Mutating a nanobody against prophage pi2 protein 40

The target was prophage pi2 protein 40 from Clostridia, possibly a single domain of it: MERILTIDGRQVKFKSTGAFLLKYKVQFNRDAIKDIFRLAAAIDKENNTLTDIDAFDLELFYNLVWVLAKTADPQLPPPVEWLDSFSEFPLMDIIPEISDMIFSCLTSTAPFKKK

The starting binder was a nanobody of 118 residues: EVKLVESGGGLVQPGGSLRLSCAASGFTSNILLMGWYRQTPGKQRDLVADINFDGKLNYGDSVKGRFTISRDNTKNTVYLQMNSLKPEDTAVYYCAALTLYPFFRWYWGQGTQVTVSS

Predicted starting complex, target first:
């Protein structure tokens, strides 16, 4: 799956492959599935608000976005260097546009993806 | 937006059984988990059971061994088989789903009453 978004006036390519979880693990020495659920635990279930603002770690989302961008462009700089190249990086607008790509990378084990 | 519809609640005697169902509809492609919570008046919703997208099961301590969560992958439906029911299990049971899109969002059903009483 491939997609292009305009971020800070630049076209950024994103690509999802079967290697997504492994690329995340190799780059960050972390498990993406565990990180997803750990962050989800910081959300108040009834109100969909943060239960602990100090526990809410957006690093997960920056890392997910970077892995998709790095997959599309193998010459992409390391995460912090790459993010520094933008004047604005509107994470809250970007994630909704690529969340289906992230979920598709999880689907080798996801029981709700069907037909 | 995901819509959750529960069914199967009711009145039952101690030691009896009930089976709850929860069907998800709408934009269901991003569901990370589905499960059941229960609530008594004046208290927070407590986890009863959930099932993750990868099939991992979690149970509340008070229901382990008595309740079983399962899922029908073709219908986006989860079930809660409740056996050996006790008066303490009396509560409103809510179906819940956690989605990735747009950012970790919890969706809830309307709730179904389960009453365990002589």
């Amino acid at each position: 799956m491939e997609r292009i978004l305009t971020i800070d006036g630049r076209q950024v390519k994103f690509k999802s492959t079967g290697a997504f979880l492994l690329k995340y693990k190799v780059q960050f020495n972390r498990d993406a599935i565990k990180d997803i659920f750990r962050l989800a635990a910081a959300i108040d279930k009834e109100n969909n608000t943060l239960t602990d603002i100090d526990a809410f770690d957006l690093e997960l989302f920056y890392n997910l976005v970077w892995v998709l961008a790095k997959t599309a462009d193998p010459q992409l700089p390391p995460p912090v260097e790459w993010l520094d190249s933008f004047s604005e990086f509107p994470l809250m607008d970007i994630i909704p546009e690529i969340s289906d790509m992230i979920f598709s990378c999880l689907t080798s084990t996801a029981p709700f993806k069907k037909k | 937006e995901v819509k959750l519809v529960e069914s199967g609640g009711g009145l039952v005697q101690p030691g009896g059984s009930l089976r709850l169902s929860c069907a998800a509809s709408g934009f269901t492609s991003n569901i990370l988990l589905m499960g059941w919570y229960r609530q008594t008046p004046g208290k927070q919703r407590d986890l009863v059971a959930d099932i993750n997208f990868d099939g991992k099961l979690n149970y509340g301590d008070s229901v382990k061994g008595r309740f079983t969560i399962s899922r029908d992958n073709t219908k986006n439906t989860v079930y809660l088989q409740m056996n050996s029911l006790k008066p303490e299990d009396t509560a409103v049971y809510y179906c819940a789903a956690l989605t990735l899109y747009p950012f970790f969002r919890w969706y809830w059903g309307q709730g179904t009453q389960v009453t365990v009483s002589s």

The site was largely helical and hydrophobic. Target Ile33, Ile36, Phe37, Leu39, Ala40 and Phe61 supplied much of it, together with a helical stretch from Pro96 to Leu106 that included the polar Ser99 and Asp100. Loops contributed Ile43, Lys45, Asn48 and the segment from Thr109 to Lys114. The nanobody's CDR1 and CDR2 lay against target Phe37, Phe103, Leu106 and Phe112, while CDR3 reached target Ala40, Phe61 and Pro96. Its framework also took part, notably through Tyr37 and Trp108 against target Lys45.

Numbering is sequential along each chain and follows no antibody scheme. All structures and outcomes here came from computation, and none was measured in an experiment. Each design added two mutations to the template, meaning the best design up to that point.

The first design combined L32F in CDR1 with F104W in CDR3. Leu32 had rested on target Phe37 and Phe103, and Phe104 had sat among target Ile36, Leu39, Ala40, Ile43 and Phe61. The pair was predicted to be strongly deleterious, and no reliable pose emerged. Both mutations enlarged side chains that were already packed, so crowding was a plausible cause, though either could have been responsible.

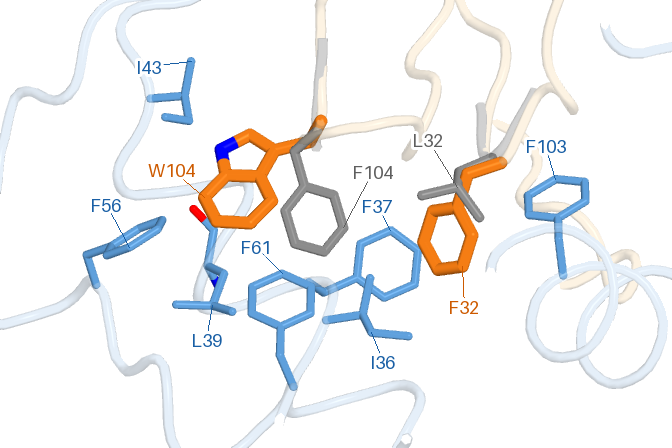
F104W and L32F near target Ile36, Phe37, Phe61 and Phe103, with old side chains in gray, new ones in orange and target residues in blue. These views use one predicted model apiece and draw its polar contacts as dashes; the text goes by what most predictions agree on, which may be fewer bonds.

Next came Y101F and W106F, both in CDR3. Tyr101 had lain against target Pro96 and Ser99, while Trp106 had leaned on target Lys45 and made a backbone hydrogen bond to Asn48. These mutations were predicted to diminish binding, and the nanobody's placement became uncertain. A backbone bond needs no particular side chain, so the likelier costs were a smaller ring against the lysine or the missing tyrosine hydroxyl.

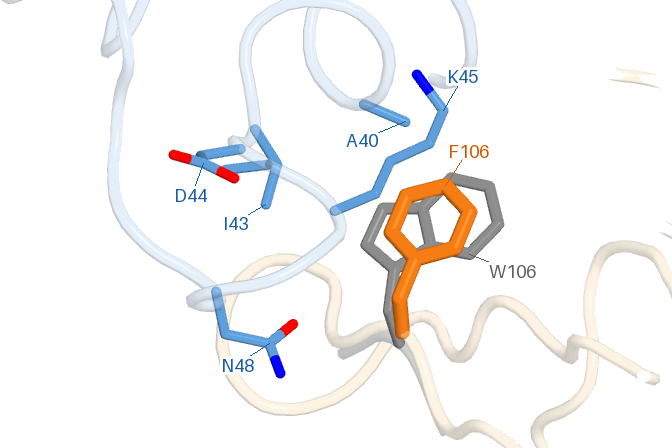
W106F beside target Ile43, Lys45 and Asn48.

P102L and R105K altered two CDR3 residues at the margin of the interface, where Pro102 had grazed target Ile95 and Arg105 had grazed target Asn48. The prediction was that they were deleterious, so the starting nanobody remained the template. There was no trustworthy pose, and such faint original contacts did not explain the loss.

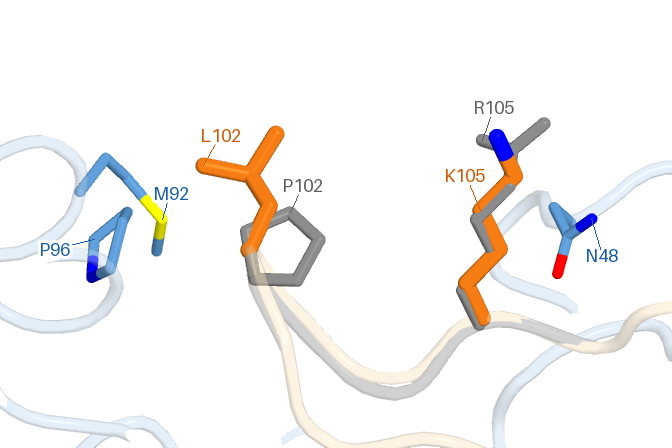
P102L and R105K with target Asn48, Met92 and Pro96.

Y101H and P102G changed neighbors in the same loop, replacing the tyrosine on target Pro96 and Ser99 and the proline near target Ile95. This design was predicted to boost binding greatly and became the template. His101 only brushed Ser99, but Gly102 made a backbone hydrogen bond to it, and binder Phe103 gained a contact with target Ile43. Replacing proline frees a backbone amide and relaxes the chain, which may have let the loop settle against the helix. The histidine's share could not be separated out.

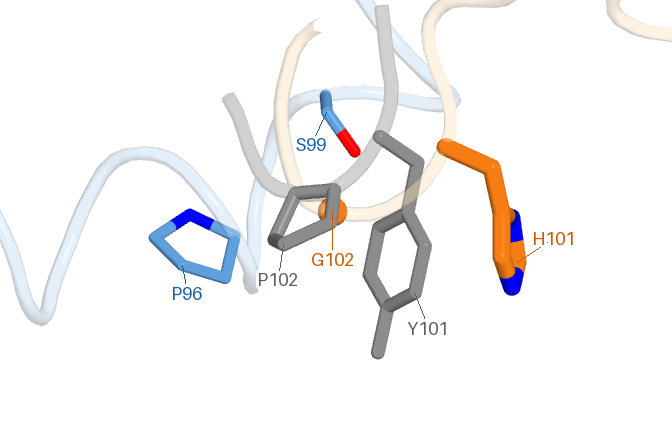
P102G and Y101H beside target Pro96 and Ser99.

With His101 and Gly102 in place, N52F and D54N were made in CDR2. Asn52 had contacted target Phe37, and Asp54 had only just reached target Pro111. Predicted binding was sharply diminished, with no dependable pose. A rigid ring at position 52 may have fitted poorly against Phe37, or the charge at 54 may have mattered in a way its contacts did not show.

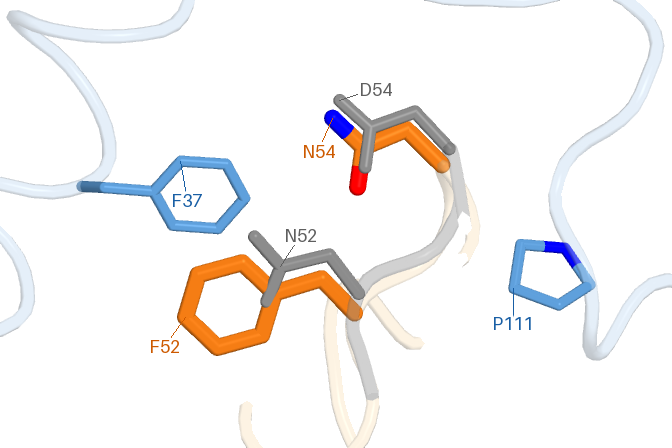
N52F and D54N with target Phe37 and Pro111.

Another design carried G102I and F103S. Gly102 had provided the backbone bond to target Ser99, and binder Phe103 had nestled among target Ile43, Phe56, Phe61, Met92 and Ile95. The combination was predicted to be highly deleterious and gave no convincing complex. A beta-branched isoleucine could have distorted the turn, and a serine hydroxyl could have been poorly suited to those nonpolar surroundings. This pair could not establish whether the ring itself was needed.

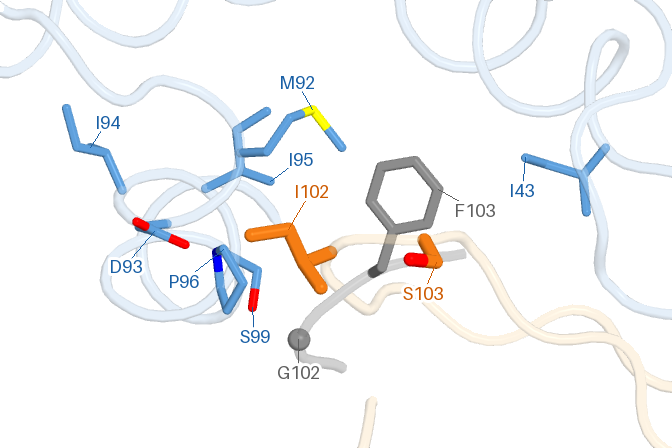
F103S and G102I laid onto the template's pose, near target Ile43, Met92, Ile95 and Ser99.

S29W in CDR1 was paired with L98I in CDR3. Ser29 had made glancing contact with target Phe103, whereas Leu98 had packed against target Phe37 and Ala40. Together they were predicted to diminish binding severely, and the pose was unresolved. Tryptophan may have been too large for the rim of the site. Alternatively, moving the branch of residue 98 closer to the backbone may have spoiled its fit.

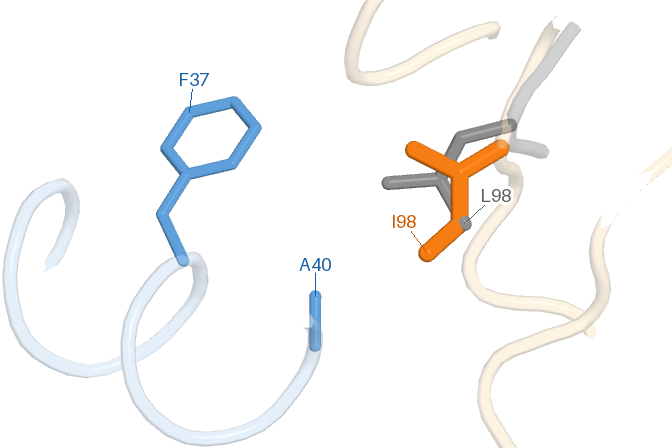
L98I next to target Phe37 and Ala40.

L100Y and W106D followed. Leu100 had lain on target Ser99 and Phe103, and Trp106 had still engaged target Lys45 and Asn48. A strongly deleterious effect was predicted, without a credible pose. Aspartate might seem a natural partner for lysine, but it cannot cover the lysine's aliphatic stem as an indole can. That loss, or crowding of the helix by tyrosine, could account for the result.

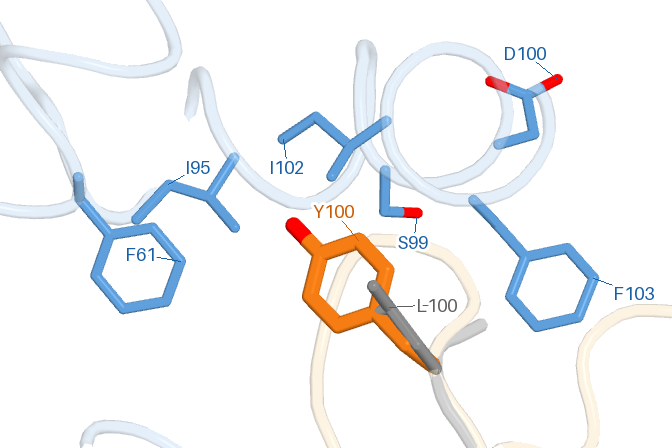
L100Y superposed on the template's pose, with target Phe61, Ser99, Ile102 and Phe103.

F53N and F103M each replaced a binder phenylalanine. Phe53 had touched target Ile33, Phe37, Leu106 and Ala110, and binder Phe103 had occupied the patch around target Phe61 and Met92. The mutations were predicted to diminish binding greatly, and the nanobody could not be placed with confidence. Since methionine stays hydrophobic, suspicion fell more on the small polar asparagine, though neither was tested alone.

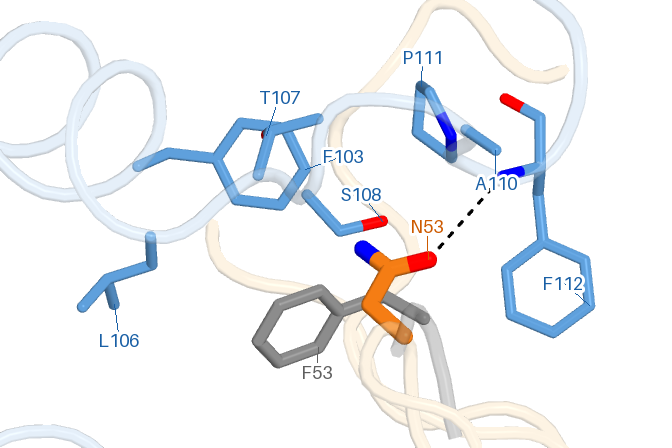
F53N with target Phe103, Leu106, Ala110 and Phe112.

I31Y and F53Y introduced two tyrosines. In the template, Ile31 had lightly touched target Phe103, and Phe53 had sat in its cluster around target Phe37 and Leu106. This design too was predicted to be very deleterious and had no settled pose. Burying a hydroxyl without a partner at position 53 may have been costly, as may the added bulk at 31.

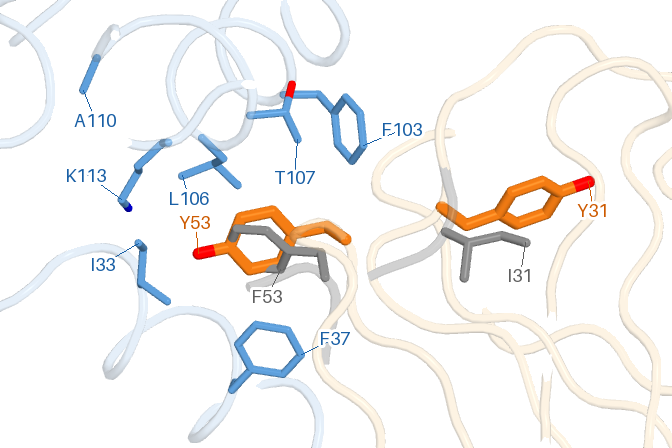
F53Y and I31Y among target Ile33, Phe37, Phe103 and Leu106.

F53D and G102R placed charges where Phe53 had met target Ile33, Phe37 and Leu106 and where Gly102 had bonded to target Ser99. Computed binding was much diminished, and no clear pose was available to inspect. The cost of stripping water from a carboxylate in a hydrophobic cluster offered the simplest explanation, leaving the arginine's own effect unknown.

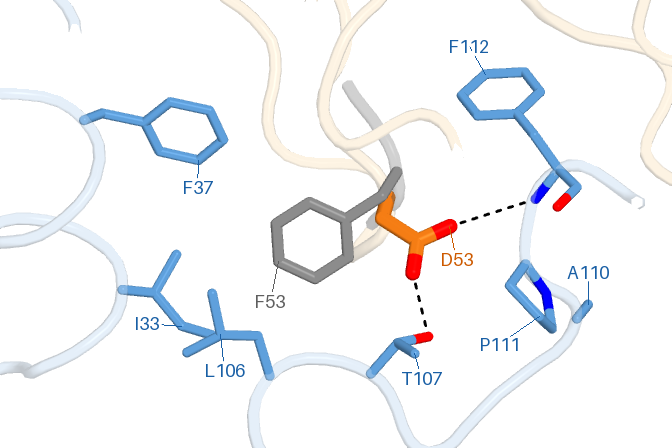
F53D with target Ile33, Phe37, Leu106 and Ala110.

I31F came with W106L. Ile31 had skimmed target Phe103, and Trp106 had held the target loop at Lys45 and Asn48. The pair was predicted to be severely deleterious. The nanobody shifted, leaving Leu106 on target Phe37, Ala40 and Ala41 and Phe31 just within reach of target Phe112. Binder Tyr37 moved from target Lys45 to Phe37, which binder Leu32 no longer contacted. Every design that replaced Trp106 had fared worse, suggesting that its broad ring helped hold the nanobody in register.

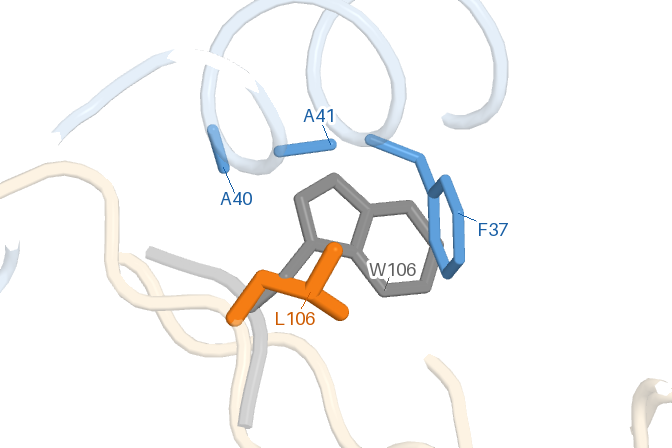
W106L near target Phe37, Ala40 and Ala41, with the template laid onto the new pose.

N52R and G102K put basic side chains where Asn52 had touched target Phe37 and Gly102 had bonded to target Ser99. They were predicted to be beneficial, and both were carried forward in the new template. Arg52 still packed against Phe37, while Lys102 kept the backbone bond and added contact with target Pro96. Both side chains have long aliphatic stems that can lie on a nonpolar surface with the charge left in solvent, which may have helped. Glycine was evidently not required at 102.

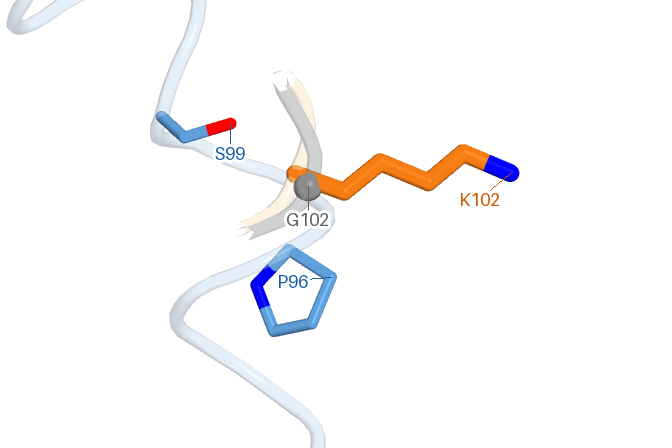
G102K beside target Pro96 and Ser99.

M34I and F53I were then made on that template, where Met34 had grazed target Phe112 and Phe53 had contacted target Ile33, Phe37, Leu106 and Thr107. The change was predicted to be neutral and was not kept. In a shifted pose, Ile34 had no consistent contact and Ile53 lay on target Phe103 and Leu106. Binder Asp54, Leu100 and His101 gained contacts with target Ile33, Phe61 and Pro96 respectively, while Leu100 and Lys102 lost their hold on Ser99. Unlike the more polar replacements at 53, isoleucine seemed to allow a comparable alternative packing.

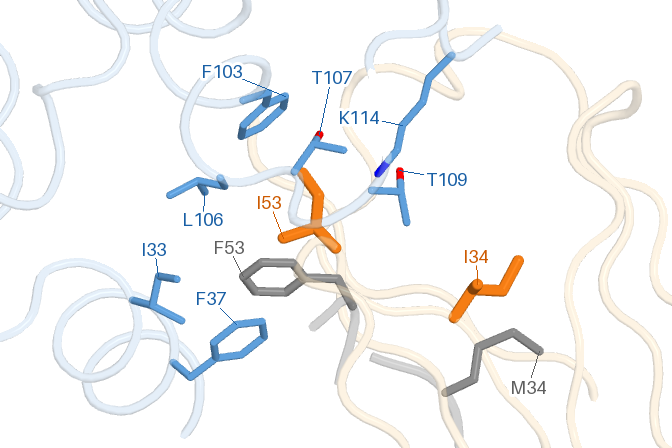
F53I and M34I with target Ile33, Phe37, Phe103 and Leu106.

K102N and F104H returned to CDR3. Lys102 had engaged target Pro96 and Ser99, and Phe104 had been lodged among target Ile36, Leu39, Ala40 and Phe61. These mutations were predicted to diminish binding drastically. Asn102 made no lasting contact, and His104 only brushed target Ile43, Asn48 and Met92. Despite some new packing by CDR1 and CDR2, binder Leu98 lost target Phe37, and binder Phe103 lost target Ile43 and Phe56. The polar imidazole was probably a poor substitute for a hydrophobic anchor, although the asparagine may have contributed.

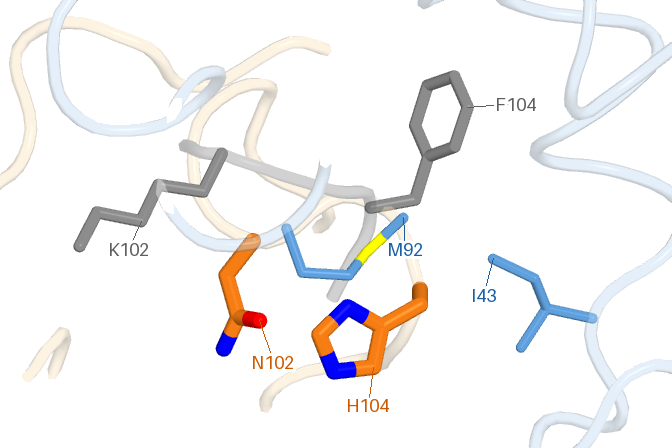
F104H and K102N near target Ile43 and Met92, with the template superposed on the new pose.

L33R and R52M changed two binder residues that had both rested on target Phe37. The design was predicted to be deleterious, and the template stood. Both new side chains still reached Phe37, and framework Arg45 gained a contact with target Glu46, so the contacts gave no clear reason for the decline.

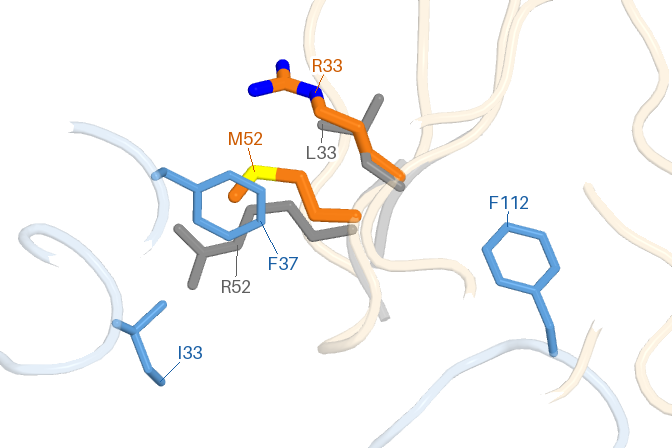
R52M and L33R with target Ile33, Phe37 and Phe112.

S29D was combined with F103G. Ser29 had lightly touched target Phe103 and Lys113, while binder Phe103 had packed against target Ile43, Phe56, Phe61 and Met92. The pair was predicted to boost binding and was adopted. Asp29 formed a salt bridge with target Lys113, and Gly103 took over the backbone bond to Ser99 from Lys102, which also left Pro96. Binder Asn30 and His101 gained hydrogen bonds to target Asp100, and Leu100 gained packing against target Ile102. Glycine may have let CDR3 lie closer along the helix, with the new polar contacts outweighing the lost ring, but neither mutation could be credited alone.

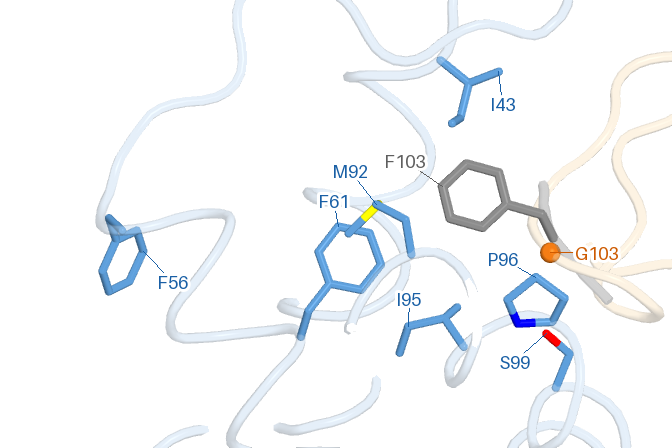
F103G with target Ile43, Phe56, Phe61, Met92 and Ser99.

That design was the best overall, with a confidently modelled interface and far better predicted binding than the start. It carried S29D, N52R, Y101H, P102K and F103G: EVKLVESGGGLVQPGGSLRLSCAASGFTDNILLMGWYRQTPGKQRDLVADIRFDGKLNYGDSVKGRFTISRDNTKNTVYLQMNSLKPEDTAVYYCAALTLHKGFRWYWGQGTQVTVSS

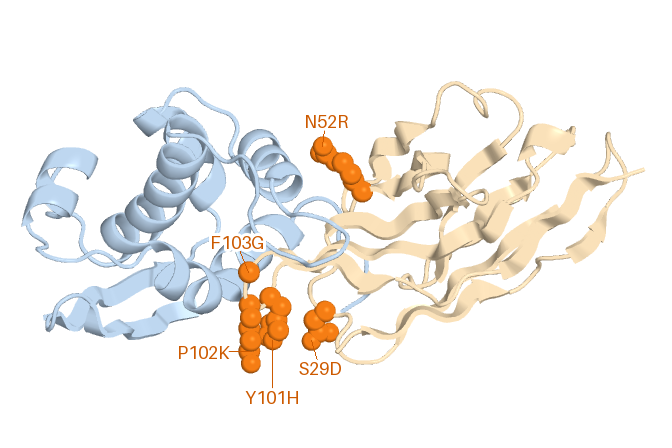
The whole final complex, with the target in pale blue, the binder in pale orange and side chains that differ from the start as orange spheres.

For this target, the predictions favored a hydrophobic core with a polar rim. In the core, binder Phe104 filled the patch formed by target Ile36, Leu39, Ala40, Ile43 and Phe61. Binder Leu32, Leu33, Leu98 and Arg52 gathered around target Phe37, and Leu100 lay against target Ile102 and Phe103. Position 53 suited a fully nonpolar side chain near target Leu106, either phenylalanine or, in a shifted pose, isoleucine. Trp106, with framework Tyr37 and Trp108, held target Lys45.

At the rim, the predictions favored an acidic residue at 29 facing target Lys113, hydrogen-bonding side chains at 30 and 101 for target Asp100, and a CDR3 backbone able to bond to target Ser99. The best design achieved that with glycine at 103 and no proline at 102. The predictions argued against polar or charged residues at 53, replacing Phe104 or Trp106, and adding aromatic bulk at 29, 31, 32, 52 or 100. Because mutations always came in pairs, those cautions were firmest at 53, 104 and 106, where different replacements and the modelled packing pointed the same way.